Engineer: The site on PurS, a phosphoribosylformylglycinamidine synthase subunit from Gloeomargaritaceae, sets a strand beside a helix. A binder has to satisfy backbone polar groups while covering a mix of aromatic, aliphatic and charged side chains.

The target sequence is: MTAYRAEIFITLKPSVLDPAGTAITKGLQQQQYPGVQEVRIGKYIELTLTAADASTAHAQVEQMCQEVLTNPVIETYRFTLEAGR

The starting nanobody, numbered sequentially and not by an antibody scheme, is: QVQLVESGGGLVQAGDSLTLSCAASGRTSSLLTMGWFRQHPGKEREFVASIGLYVDRTYYADSVKGRFTISRDDVKNMVYLQMNSLKPEDTAVYYCAASRGYYGYSPLEAADYWGQGTQVTVSS

Folding the sequences together gives this model.
């Protein structure tokens, strides 16, 4: 069993409205940053797990993303995976 | 560090087939995705195809779907691009690309490592 560390980046799909991002966009434009065009907000998750190998760790992280960590209707994800930490 | 070395480029006739290879070496255990980009003369680099290294998930640009096939050989640490029914518009420098990221619902959008490129020229 080997320890793996995953960094998971979760954002709303491009077609999904992001009210918090829109509010930040307007606030920045009104302050000192009129060149800001679009702000979108997401989630960042760090997790560690033990698995027999990298393929098993990958499958488990992918399953976690699909079943627990994201709402697959409105969110998309990407992750990185490293052994030995 | 990861090094990527392309091979298999050359001059071919329209309608011919060609297979590009990319060998990955160095600290490859953290790579989750590999793929191919190409750059036409005077244009920006564009996505061609990608493949997950731990899952059989592939993506293709619309311009190559049905003609190009990406595959991998985990034993040799190789990724291949089989290019069939080549057209003059496929003429470009083809770059192997690799990423530590896995993209659940999209093709490879950015790469951490790039090869030097291999020229493919398709004459009519």
């Amino acid at each position: 069993m080997t320890a793996y560390r995953a960094e998971i980046f979760i954002t709303l799909k491009p077609s999904v409205l992001d009210p918090a991002g829109t509010a930040i966009t307007k606030g920045l434009q009104q302050q000192q940053y009129p060149g800001v065009q679009e702000v979108r907000i997401g989630k960042y998750i760090e997790l560690t797990l033990t698995a027999a190998d990298a393929s098993t760790a990958h499958a488990q992280v992918e399953q976690m993303c699909q079943e627990v960590l994201t709402n697959p209707v409105i969110e998309t994800y990407r992750f990185t995976l490293e052994a030995g930490r | 560090q990861v090094q990527l070395v392309e091979s298999g480029g050359g001059l071919v006739q329209a309608g011919d087939s060609l297979t590009l290879s990319c060998a990955a070496s160095g600290r490859t255990s953290s790579l989750l995705t590999m793929g191919w980009f190409r750059q036409h003369p005077g244009k920006e680099r564009e996505f061609v195809a990608s493949i997950g290294l731990y899952v059989d998930r592939t993506y293709y640009a619309d311009s190559v779907k049905g003609r190009f096939t990406i595959s991998r050989d985990d034993v040799k640490n190789m990724v291949y691009l089989q290019m069939n029914s080549l057209k003059p518009e496929d003429t470009a420098v083809y770059y192997c690309a690799a990423s530590r990221g896995y993209y659940g619902y999209s093709p490879l959008e950015a790469a951490d490592y790039w090869g030097q490129g291999t020229q493919v020229t398709v004459s009519s």

How do they meet?

Analyst: The binder's CDR3 runs along the strand, CDR2 lies against the helix, and CDR1 touches both. All structures and binding effects here are computed, and only experiments could confirm them. Each trial modifies the baseline, the best design so far, and its edits carry forward only if they improve on it.

Engineer: The first trial makes binder edits Y54R and Y102F. Y54 rests on target A54, S55 and H58. Y102 contacts target H58, E62, Y77 and F79, hydrogen-bonding to E62 and pairing backbones with F79. How does the variant fare?

Analyst: It is predicted to fare worse, with no reliable bound arrangement. Phenylalanine lacks the hydroxyl for target E62, and arginine replaces a ring against the helix with a flexible charge. Either could be responsible.

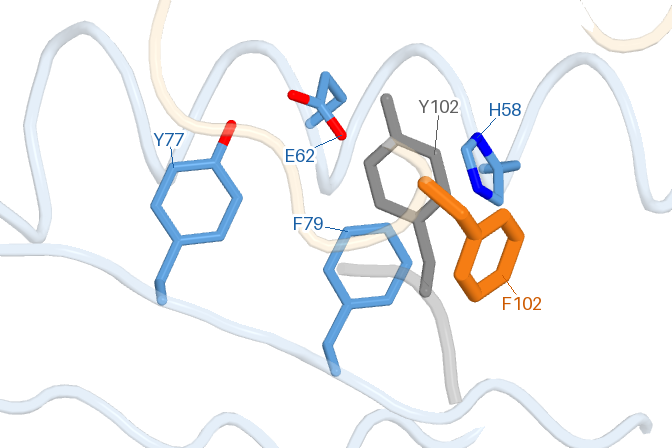
Y102F beside target H58, E62, Y77 and F79, with the old side chain gray, the new one orange and target residues blue. The close-ups each come from a single predicted structure, whose polar contacts are dashed; a bond that most other predictions lack is treated as absent in the text.

Engineer: Take G101P with Y105F. Binder G101 grazes target F79 and T80, while binder Y105 lies against target T76 and Y77. Does binding get better or worse?

Analyst: Worse, the prediction says, and the new contacts are uncertain. Proline may restrict the loop's backbone unfavorably, but its effect cannot be separated from losing the tyrosine hydroxyl.

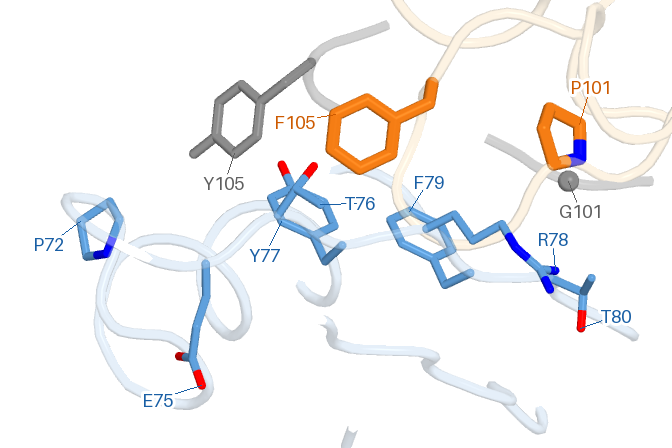
G101P and Y105F laid onto the earlier design's pose, near target T76, Y77, F79 and T80.

Engineer: Binder Y103 leans on target R78. After Y103L, how well does it bind?

Analyst: Less well than before, by the computed estimate, with no clear placement. A flat ring may suit arginine's planar charged group better than a branched side chain does.

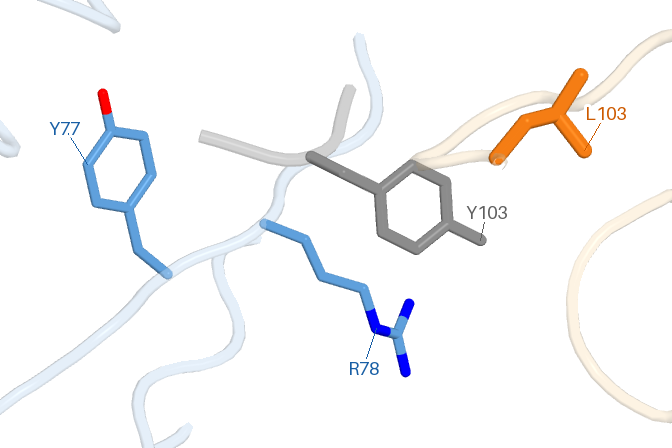
Y103L superimposed on the earlier design's pose, with target Y77 and R78.

Engineer: Binder R100 only brushes target F79, T80, L81 and E82. How would R100T change the interaction?

Analyst: It is expected to change little, so the baseline keeps R100. The variant's geometry is unresolved, but the result suggests that this arginine gains little from the nearby target glutamate.

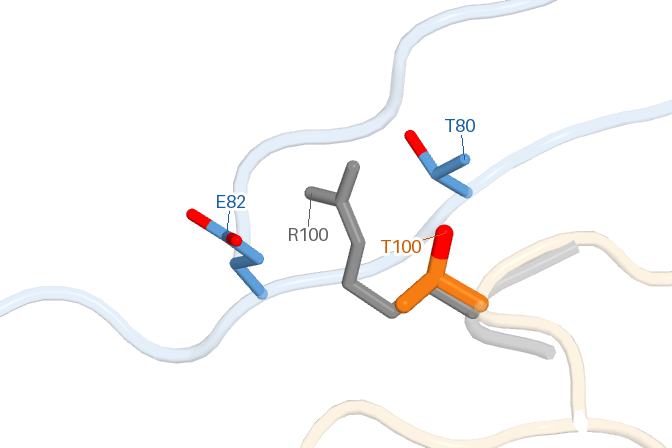
R100T with target T80 and E82.

Engineer: In CDR1, binder L32 nestles against target H58, F79, T80 and L81. How does L32R compare with the baseline?

Analyst: It fares worse in the prediction, and no dependable pose emerges. This largely nonpolar patch between helix and strand probably offers little compensation for stripping water from a charge.

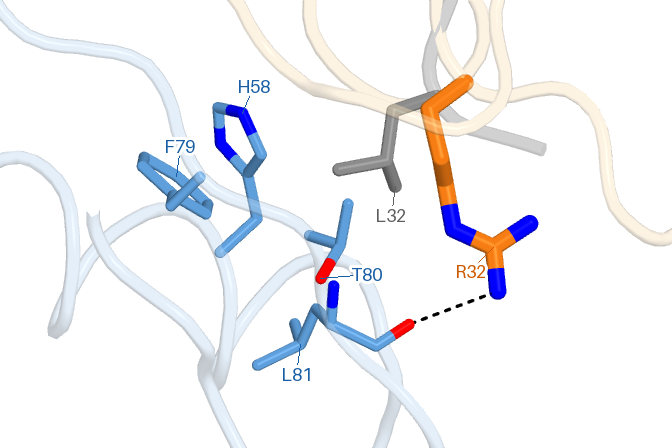
L32R among target H58, F79, T80 and L81.

Engineer: Y102L replaces the binder tyrosine that touches target H58, Y77 and F79 and hydrogen-bonds to E62. Is binding better or worse?

Analyst: Predicted to be worse, with leucine's position unclear. Leucine can still make backbone bonds, so this single edit points to the ring, the hydroxyl or both.

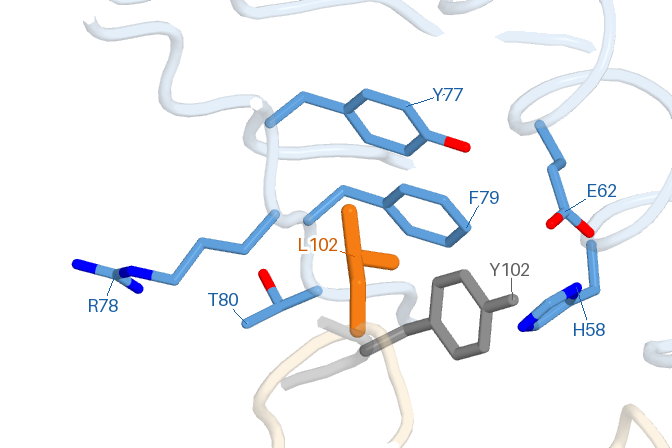
Y102L laid onto the earlier design's pose, near target H58, E62, Y77 and F79.

Engineer: L32H and Y54L come together. Binder L32 covers target H58, F79, T80 and L81, and binder Y54 covers target A54, S55 and H58. How well does the result bind?

Analyst: Probably less well, as modelled, and its contacts cannot be trusted. Histidine adds polarity at a greasy patch, while leucine offers the helix less surface. Neither edit is isolated.

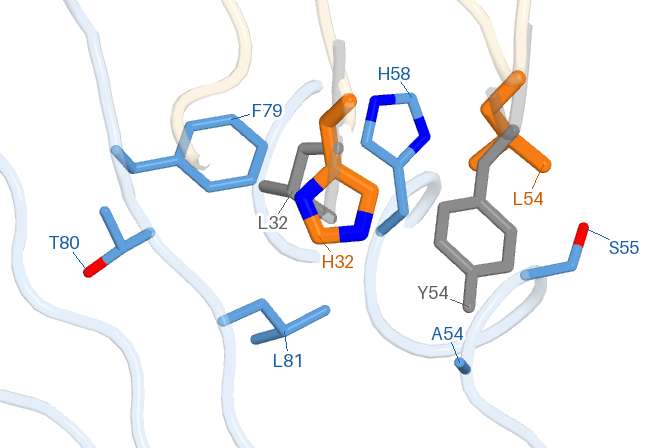
L32H and Y54L with target A54, S55, H58, F79, T80 and L81.

Engineer: Binder R57 forms a salt bridge with target E62. What would R57L do to the interaction?

Analyst: It is predicted to weaken it. The pose is uncertain, but leucine cannot pair with a carboxylate, making the lost bridge a likely cause.

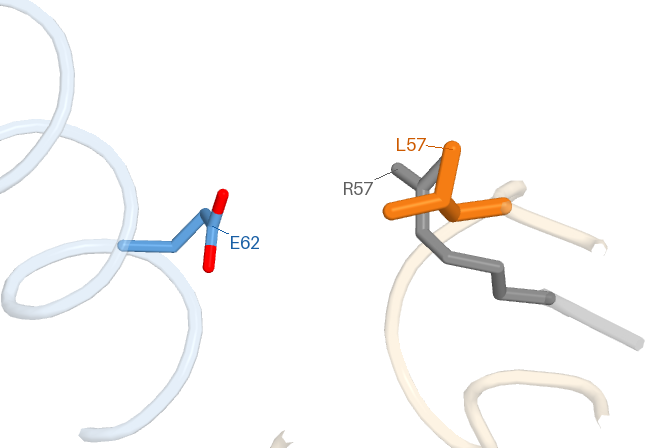
R57L with target E62.

Engineer: G101D puts an acid where the binder's glycine skims target F79 and T80. How does it fare?

Analyst: It is predicted to fare better, and G101D enters the baseline. The aspartate forms a salt bridge with target R78, which plausibly turns a marginal position into a useful contact.

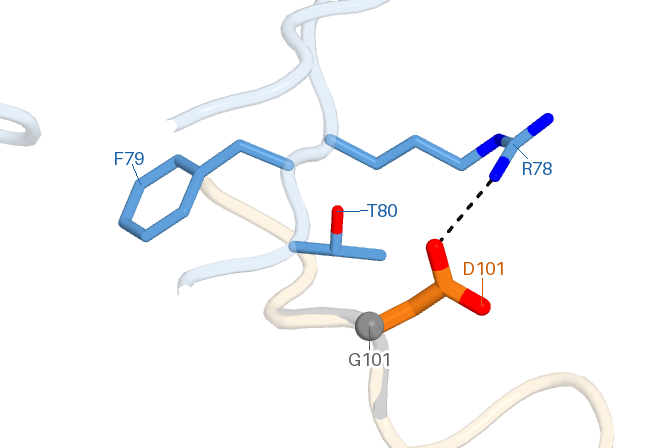
G101D beside target R78, F79 and T80.

Engineer: Now D101P with Y105H. Binder D101 has that bridge, and binder Y105 rests on target T76 and Y77. Does binding improve or decline?

Analyst: It declines sharply in the prediction, leaving no credible pose. Proline removes the bridge and may distort the loop, while histidine may cover the strand less well. Their shares are unknown.

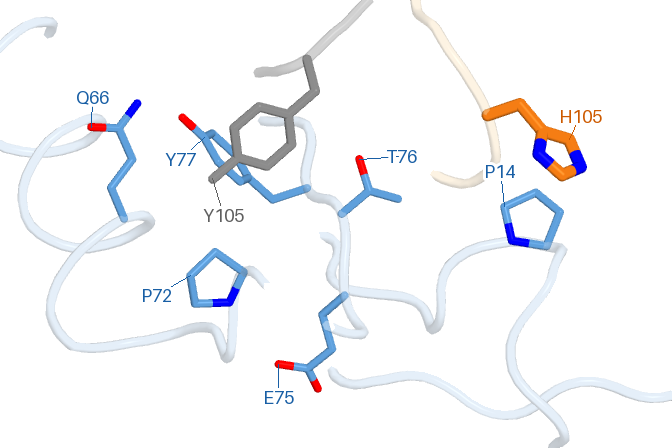
Y105H laid onto the earlier design's pose, near target P72, E75, T76 and Y77.

Engineer: Y54V shrinks the binder residue lying on target A54, S55 and H58. How well does it bind afterward?

Analyst: Less well than before is the expectation. Valine still touches target S55 and H58 but loses A54, suggesting that tyrosine's reach along the helix matters.

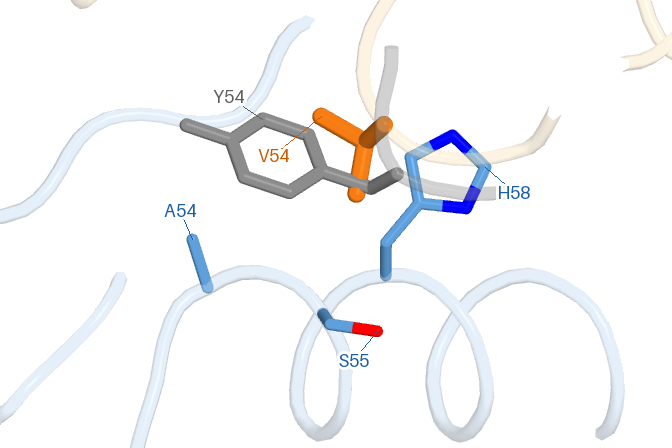
Y54V against target A54, S55 and H58.

Engineer: Consider R100A with Y105S. Binder R100 lightly touches target F79 through E82, and binder Y105 sits on target T76 and Y77. How would the interaction change?

Analyst: It would weaken, as computed. Alanine brushes target F79, T80 and L81, and serine only grazes target T76. Since R100T makes little difference, lost tyrosine packing is the likelier cause, though this pair cannot prove it.

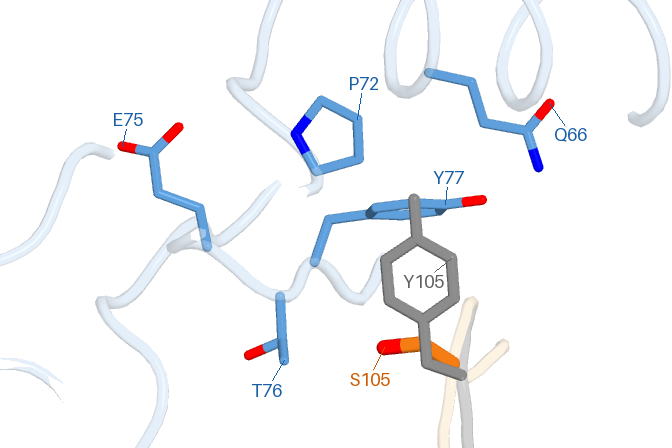
Y105S near target E75, T76 and Y77.

Engineer: Y105G removes that ring from target T76 and Y77, and S106R changes a binder serine with no lasting target contact. How does the pair fare?

Analyst: It fares better in the prediction, and both edits join D101 in the baseline. Binder G105 makes no stable contact, but R106 hydrogen-bonds to the backbone of target Y77, and binder S30 now meets target E82. Glycine may give arginine the room or flexibility to reach the strand.

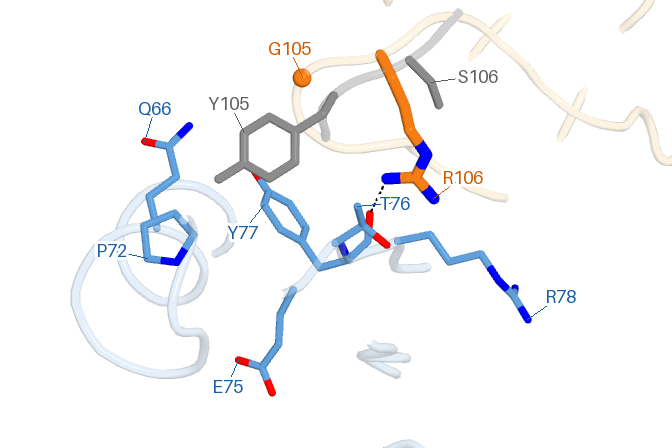
Y105G and S106R near target E75, T76, Y77 and R78.

Engineer: R106S restores the binder's serine in place of the arginine bonded to target Y77, keeping the neighboring glycine. Better or worse?

Analyst: Predicted binding is far worse. Serine holds no steady contact, and binder Y102 regaining contact with target Y77 does not compensate. This isolates the arginine as important when binder position 105 is glycine.

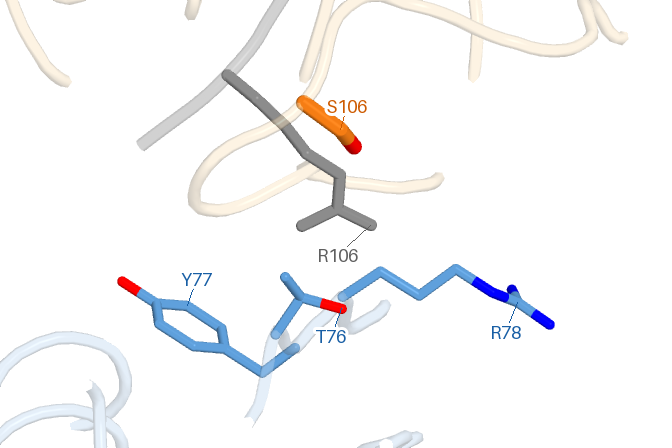
R106S with target T76, Y77 and R78.

Engineer: Binder V55 contacts target H58, and binder R106 bonds to the target's Y77 backbone. After V55E and R106W, how well does it bind?

Analyst: Much less well, by prediction, and without a convincing pose. Tryptophan probably cannot reproduce arginine's bond, and glutamate may be repelled by target E62. Either or both could matter.

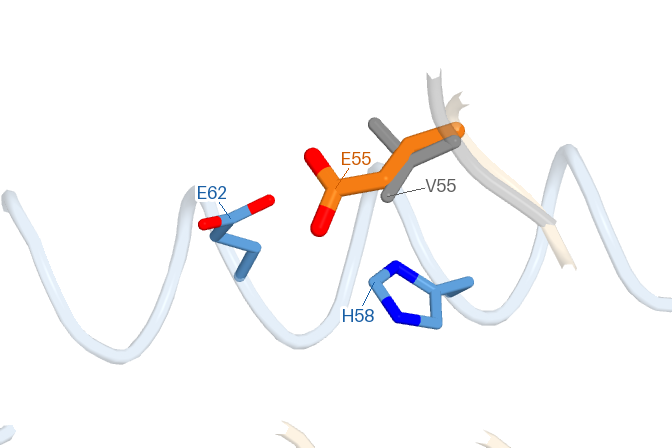
V55E superimposed on the earlier design's pose, with target H58 and E62.

Engineer: D101I replaces the binder aspartate salt-bridged to target R78 with a hydrophobic residue. How would that change the interaction?

Analyst: It is predicted to strengthen it, so I101 replaces D101 in the baseline. Isoleucine packs against target R78, and binder R106 now lies close to that same positive residue. Arginine has a hydrocarbon stem, and covering it may be worth more than a salt bridge competing with water. The branched side chain may also steady the loop.

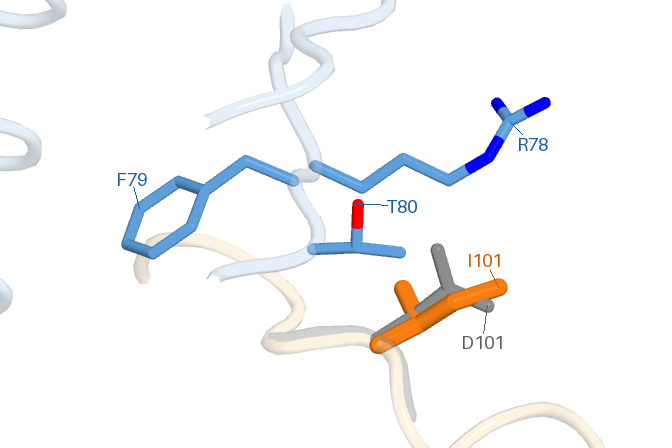
D101I beside target R78, F79 and T80.

Engineer: Binder R106 bonds to target Y77 but sits near the like charge of target R78. How does R106I fare against the baseline?

Analyst: Far worse, as modelled. Isoleucine rests on target T76 and loses the hydrogen bond. Arginine's reach to the backbone apparently outweighs any repulsion, consistent with the serine result.

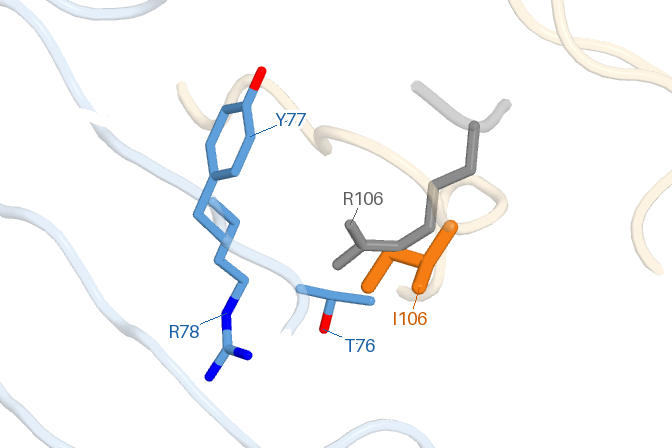
R106I with target T76, Y77 and R78.

Engineer: Binder Y102 currently contacts target H58, E62 and F79, with hydrogen bonds to E62 and the F79 backbone. With Y102R, does the nanobody hold the target more tightly or less?

Analyst: Much less tightly is the prediction, with no well-defined placement. Arginine could in principle pair with target E62, but the space between helix and strand seems to prefer a ring with a polar tip.

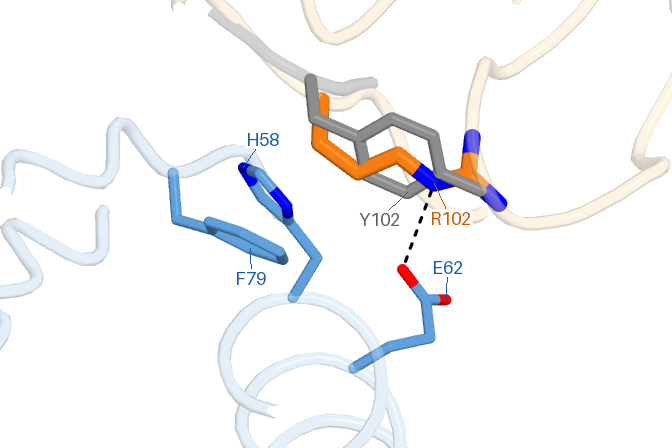
Y102R among target H58, E62 and F79.

Engineer: Which design is best overall?

Analyst: The one carrying G101I, Y105G and S106R relative to the start. It is predicted to bind far better than the starting nanobody, and its interface is modelled with confidence.

Its sequence is: QVQLVESGGGLVQAGDSLTLSCAASGRTSSLLTMGWFRQHPGKEREFVASIGLYVDRTYYADSVKGRFTISRDDVKNMVYLQMNSLKPEDTAVYYCAASRIYYGGRPLEAADYWGQGTQVTVSS

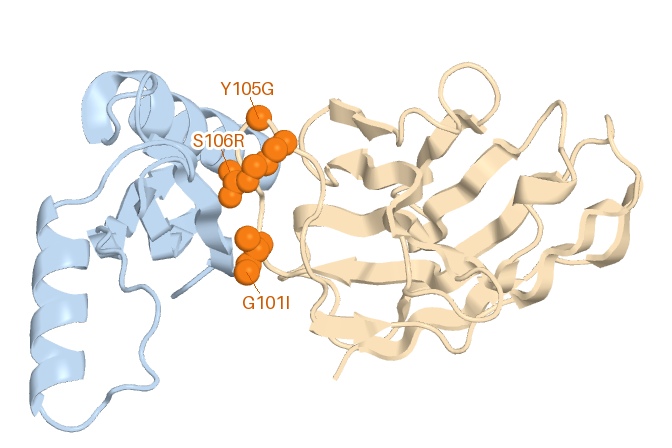
The whole final complex, with the target pale blue, the binder pale orange and side chains that differ from the start as orange spheres.

Engineer: What does this target want from a binder?

Analyst: Along the strand, the predictions favor backbone recognition. Binder Y102 pairs with target F79, binder G104 pairs with target Y77, and a long hydrogen-bond donor at binder 106, arginine following glycine, reaches that same target tyrosine's backbone. Target R78 is best served by packing, from the binder's aliphatic I101 and aromatic Y103.

Toward the helix, they favor nonpolar binder L32 at the junction with the strand, and a large ring at binder 54, with V55 beside it covering target H58. Target E62 suits both a positive partner, binder R57, and the hydroxyl of binder Y102. Binder position 100 appears more tolerant, at least of threonine.

They disfavor arginine at binder 32 or 102, smaller aliphatic residues replacing the tyrosines at 54, 102 or 103, and losing the arginines at 57 or 106. Proline at binder 101 and glutamate at binder 55 are suspect, though each appears only alongside another edit. Charge matching alone is a poor guide here, since the best predicted design gives up a salt bridge for packing and accepts a nearby like charge while keeping a bond to the backbone.